# Mutating a minibinder against phosphoglycerate mutase

A phenylalanine on a helix of phosphoglycerate mutase offers a binder an oily ring, flanked in sequence by a positive lysine and a negative aspartate. This target comes from Candidatus Woesebacteria, and the design facing it is an 80-residue minibinder. All structures and outcomes here are computed rather than measured, so experiments might tell a different story.

Target sequence: MTYYIFRHGETFFTKNDVPYGDNYETAEIIPEAIPVIEKIGNYLNDKLENNNYTSPFKRSLQTVEIVEKITGKKFIPDVRLSEERVSHAKETLAQMEERLRSFLNDVKKGNPESVAICSHGWPIAAFISIITKDRVTKFDLSCYPKCGVLTVIEGTSLKTLDFN

Starting binder: MPSEAIEKFRKFLQSFEQRAKRHGLGDDEDAREFLEEVAETLEELPPDGSDEEIEDFFDELYERLEYRFKDFFYFFFANR

Binder helices 1 and 3 start out gathered around that phenylalanine, F139, while helix 4 and the tail reach toward target W122 and Y144. Each mutant is compared with the parent sequence, meaning the best design so far.

## F to L at position 12

Is F to L at position 12 a neutral change for predicted binding?

Prediction: No, it's highly beneficial.

In binder helix 1, F12 rests against target F139 and S142. Leucine touches only S142, and binder F75 also leaves target P19. Lost contacts don't explain a gain, though the smaller hydrophobic side chain may fit more comfortably. This mutant becomes the parent sequence.

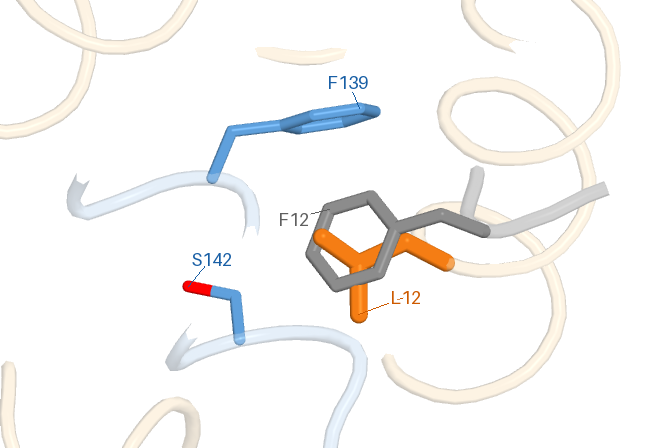
F to L at position 12, with the old side chain in gray, the new one in orange, and target F139 and S142 in blue. The close-ups each come from a single predicted structure, whose polar contacts are dashed; some don't hold up in repeat predictions, and the text doesn't count them.

## F to Y at position 58, N to G at position 79

What's the verdict on F to Y at position 58 with N to G at position 79?

Prediction: Favorable, with stronger binding expected.

In helix 3, tyrosine keeps the ring's contacts with target K138, F139 and S142 and adds a hydrogen bond to S142. In the tail, N79's contacts with target E83, G121, W122 and Y144 give way to backbone hydrogen bonds from G79 to target R7 and V18. The added hydroxyl, glycine's flexibility or both could be responsible. Both mutations are carried forward.

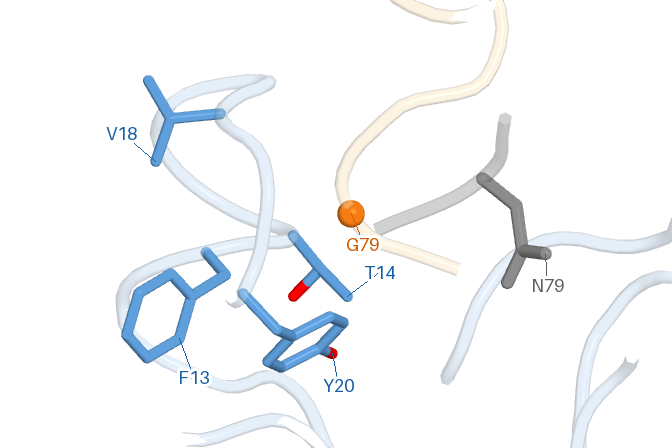
N to G at position 79 near target F13, T14, V18 and Y20, with the old binder laid onto the new pose.

## E to K at position 55

How does E to K at position 55 affect modelled binding?

Prediction: Negatively, most likely.

E55, in helix 3, forms salt bridges with target K133 and R135. Lysine pairs with target D140 instead, but puts a positive charge beside K133, which seems a poor trade. The parent sequence keeps E55.

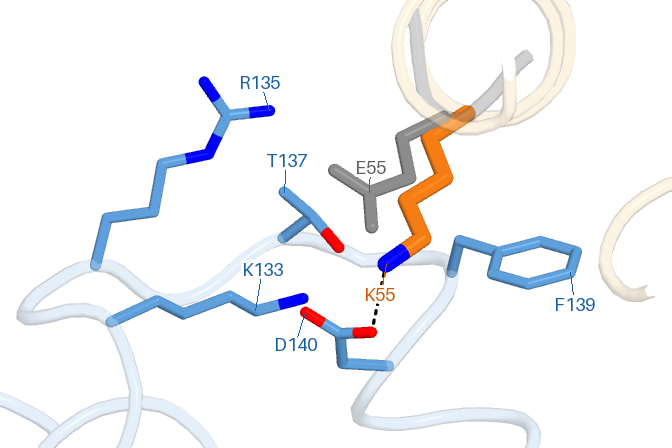
E to K at position 55 among target K133, R135, T137, F139 and D140.

## E to D at position 63

Relative to the parent sequence, is E to D at position 63 expected to raise or lower binding?

Prediction: Neither; binding is likely unchanged.

The shorter aspartate in helix 3 stops packing against target K138 but preserves the salt bridge, suggesting that reach matters little here. E63 stays.

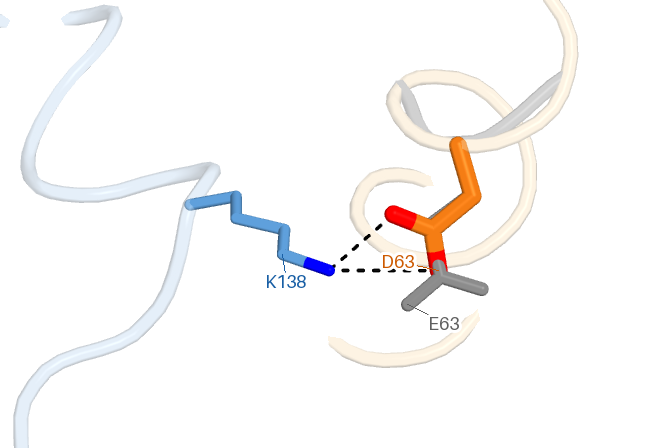
E to D at position 63 beside target K138.

## P to A at position 2, R to K at position 22

Are P to A at position 2 and R to K at position 22 together neutral for predicted binding?

Prediction: Yes, neutral.

Neither residue at position 2 makes lasting contact with the target. In helix 1, K22 keeps arginine's hydrogen bond to the target K15 backbone, and adds contact with target N16 and a salt bridge to D17. Binder R80 loses its backbone hydrogen bond to target H8. Neither mutation is kept.

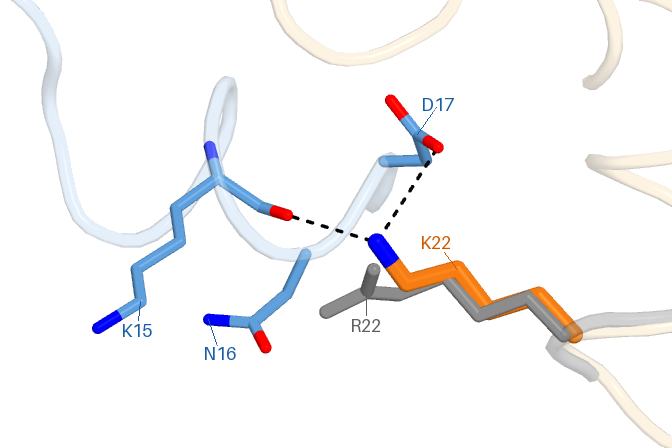
R to K at position 22 beside target K15, N16 and D17.

## R to K at position 22

What's the verdict on R to K at position 22 alone?

Prediction: Indifferent, with no real change in computed binding.

Lysine again adds contacts with target N16 and D17, while binder D59 slips off target T137. An extra salt bridge need not help, perhaps because pairing charges costs them favorable contact with water. R22 remains.

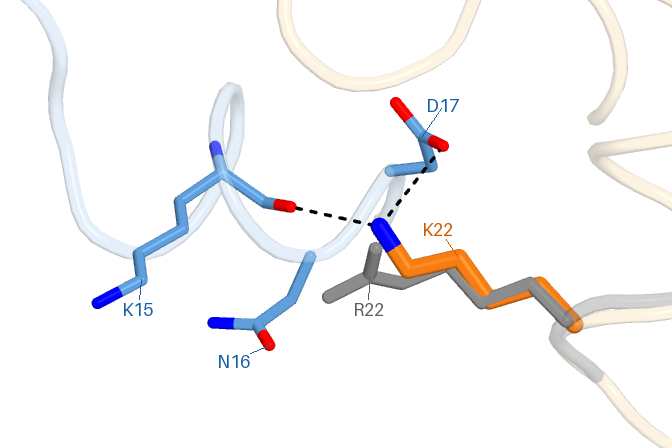
R to K at position 22 with target K15, N16 and D17.

## K to H at position 8, A to P at position 78

What impact do K to H at position 8 and A to P at position 78 have on modelled binding?

Prediction: Strongly negative, most likely.

In helix 1, histidine keeps lysine's contacts with target F139 and C143 and adds hydrogen bonds to S142. However, binder Y58 loses its own bond to S142, and binder F9 leaves F139. In the tail, proline trades alanine's packing against target V18 and P19 for a backbone hydrogen bond to Y144. Either mutation could be at fault, and both are dropped.

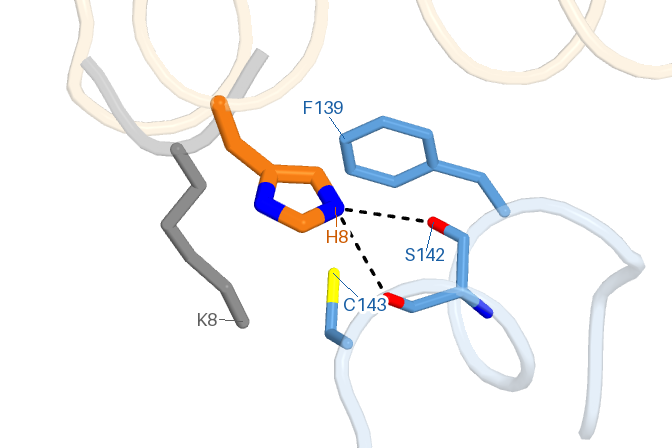
K to H at position 8 beside target F139, S142 and C143.

## K to H at position 8, R to K at position 22

Should we expect K to H at position 8 with R to K at position 22 to raise or lower binding?

Prediction: Lower it sharply, most likely.

Histidine again bonds to target S142 as binder F9 loses target F139. At position 22, the hydrogen bond moves from the backbone of target K15 to that of N16. Since K22 alone is neutral, suspicion falls on the histidine. The parent sequence stands.

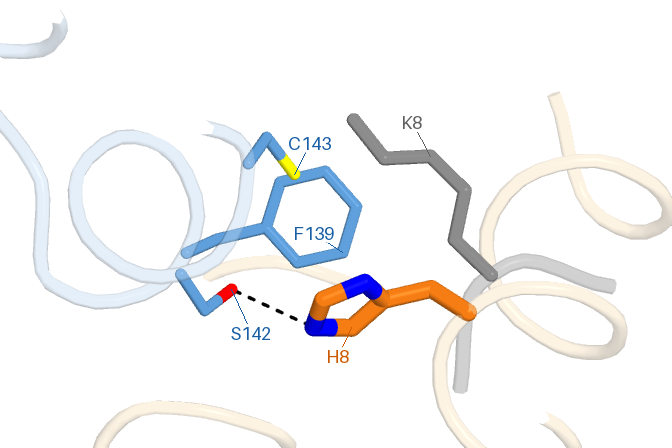
K to H at position 8 near target F139, S142 and C143, with the old binder laid onto the new pose.

## L to E at position 12

Is L to E at position 12 neutral as far as predicted binding goes?

Prediction: No, it's very detrimental.

Leucine's packing against target S142 becomes a hydrogen bond, while binder D59 and E63 lose contacts along target T137 to F139. A partly buried charge is plausibly costly here. Given phenylalanine's result too, the position seems to suit a moderately sized hydrophobic side chain. L12 stays.

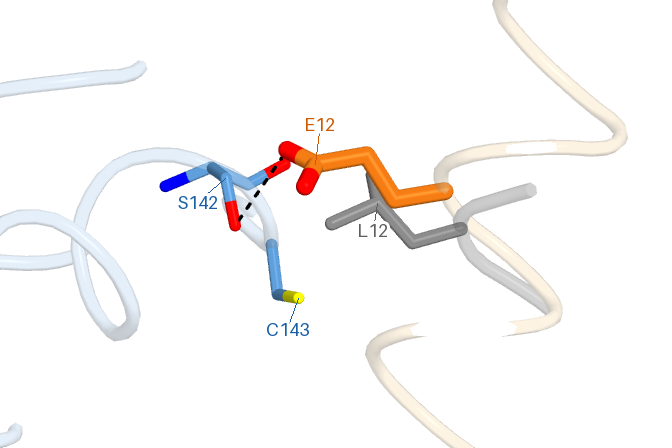
L to E at position 12 beside target S142 and C143.

## R to K at position 22, E to Q at position 52

What's the verdict on R to K at position 22 with E to Q at position 52?

Prediction: Indifferent, with about the same binding expected.

K22 once more picks up target N16 and D17. In helix 3, glutamine gives up E52's salt bridge to target R135 and only grazes that residue. The bridge looks dispensable, at least alongside K22. Neither mutation is adopted.

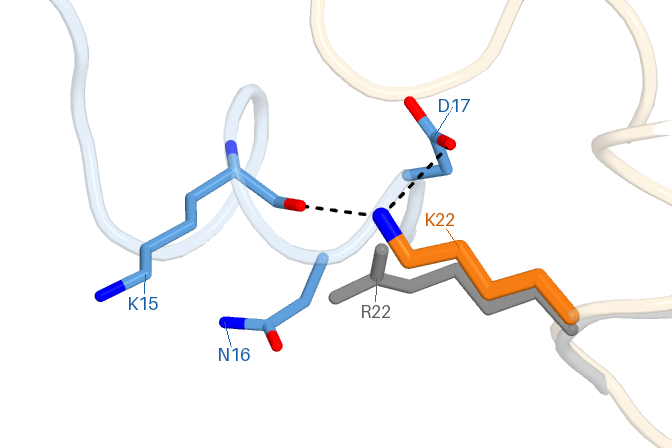
R to K at position 22 next to target K15, N16 and D17.

## Y to D at position 74

How would you describe the impact of Y to D at position 74 on modelled binding?

Prediction: Negative, most likely.

Y74, in helix 4, leans on target S87, which aspartate hardly reaches. Binder R80 also loses backbone hydrogen bonds to target Y20 and R59, so the ring may help position the tail. Y74 is retained.

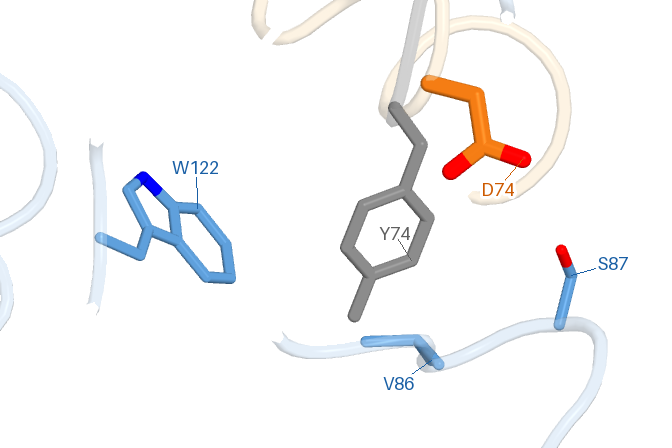
Y to D at position 74 near target V86, S87 and W122.

## K to Y at position 8

Is K to Y at position 8 expected to raise or lower binding?

Prediction: Lower it greatly, most likely.

K8 lies against target F139 and C143, but the tyrosine mutant cannot be placed reliably on the target, leaving no new contacts to interpret. A rigid ring may fit poorly where a flexible chain sits. K8 stays.

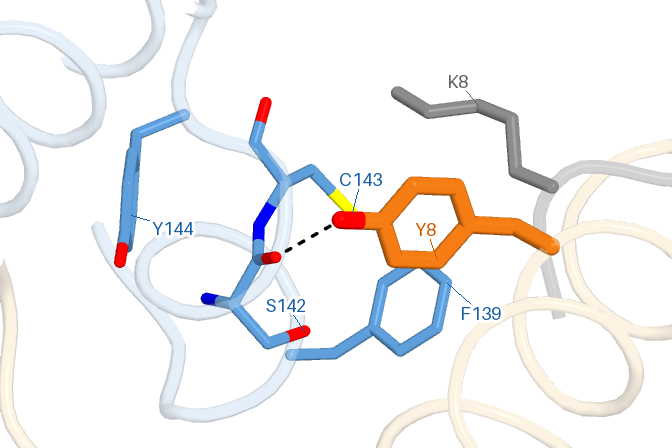
K to Y at position 8 with target F139, S142, C143 and Y144.

## V to A at position 38, Y to F at position 58

Are V to A at position 38 and Y to F at position 58 together neutral for predicted binding?

Prediction: No, they're highly detrimental.

Phenylalanine keeps tyrosine's packing but loses the hydrogen bond to target S142. Position 38, in helix 2, has no consistent target contact before or after, though shrinking it could loosen the binder's fold. Binder K8, D59 and E63 also lose some packing against the target. The mutations' effects can't be separated, and both are discarded.

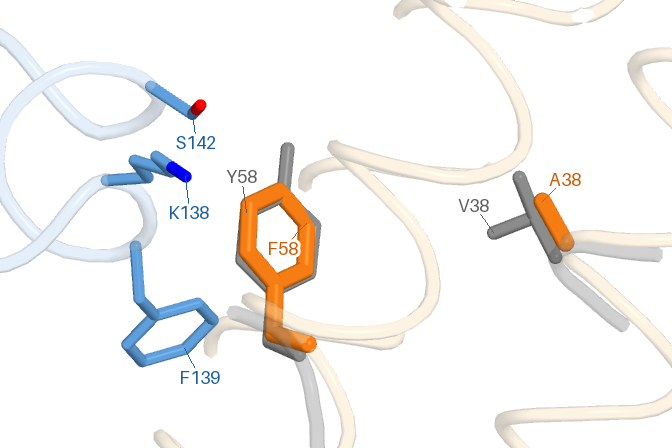
Y to F at position 58 and V to A at position 38, with target K138, F139 and S142.

## K to H at position 8

What's the verdict on K to H at position 8 alone?

Prediction: Unfavorable, with much weaker binding expected.

Histidine keeps contact with target F139 and C143 and gains hydrogen bonds to S142, but binder F9 again leaves F139, and binder E55 loses its salt bridge to target K133. This mutation is therefore enough for a large loss. As with tyrosine, the ring shape or the missing positive charge may be responsible. The parent sequence is unchanged.

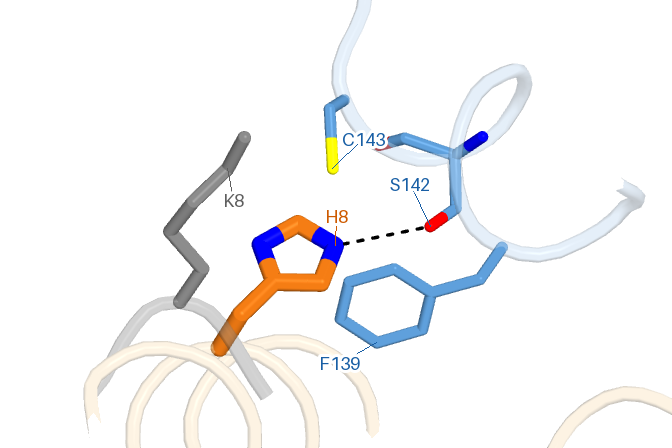
K to H at position 8 with target F139, S142 and C143.

## Y to D at position 62

How does Y to D at position 62 affect modelled binding?

Prediction: Very negatively, most likely.

Y62, in helix 3, rests against target K138. Aspartate might seem a natural partner for lysine, but this mutant yields no trustworthy arrangement of the complex. One possibility is that the spot needs a broad ring more than another acid near binder D59 and E63. Y62 is kept.

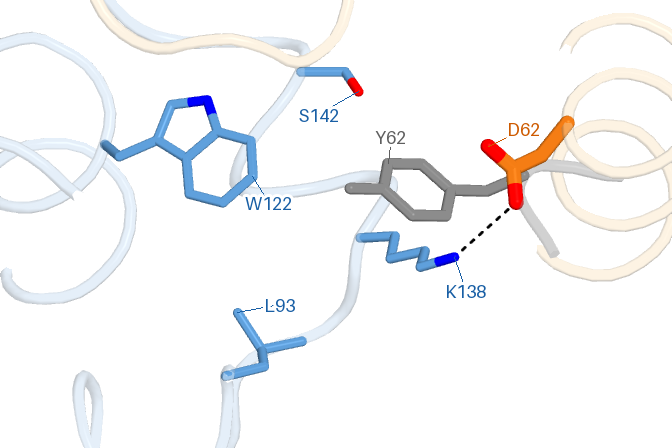
Y to D at position 62 with target L93, W122, K138 and S142.

## The final design

The best design carries F to L at position 12, F to Y at position 58 and N to G at position 79. It is predicted to bind far better than the start, with a confidently modelled interface.

Final binder: MPSEAIEKFRKLLQSFEQRAKRHGLGDDEDAREFLEEVAETLEELPPDGSDEEIEDFYDELYERLEYRFKDFFYFFFAGR

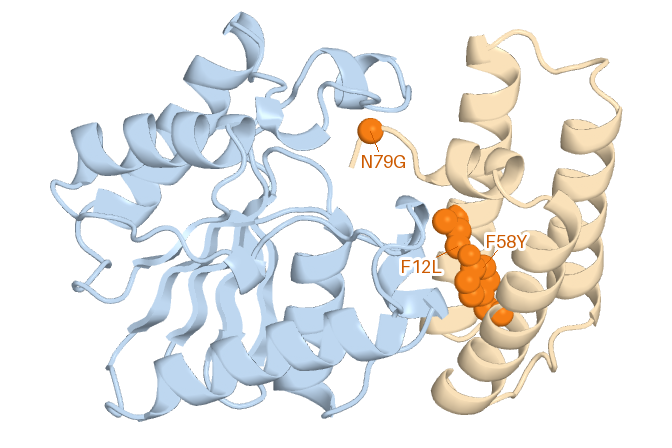
The final complex, with the target in pale blue, the binder in pale orange, and side chains that differ from the start as orange spheres.

## What this target wants from a binder

Around target F139, S142 and C143, the predictions favor a flexible lysine at binder position 8 and a medium-sized hydrophobic residue at 12, with binder F9 resting on F139. Along target K133 to K138, they favor an acid at binder position 55 and tyrosine at 62, and accept either acid at 63. Tyrosine at 74 is preferred to aspartate against target S87. Binder Y58 and G79 are favored as a pair, with their individual shares unresolved, while positions 2, 22 and 52 tolerate the changes tried.

The predictions argue against rings at positions 8 and 12, a positive charge at 55, and acids at 12, 62 or 74. They also caution against chasing a new hydrogen bond or salt bridge at the expense of the contacts around it.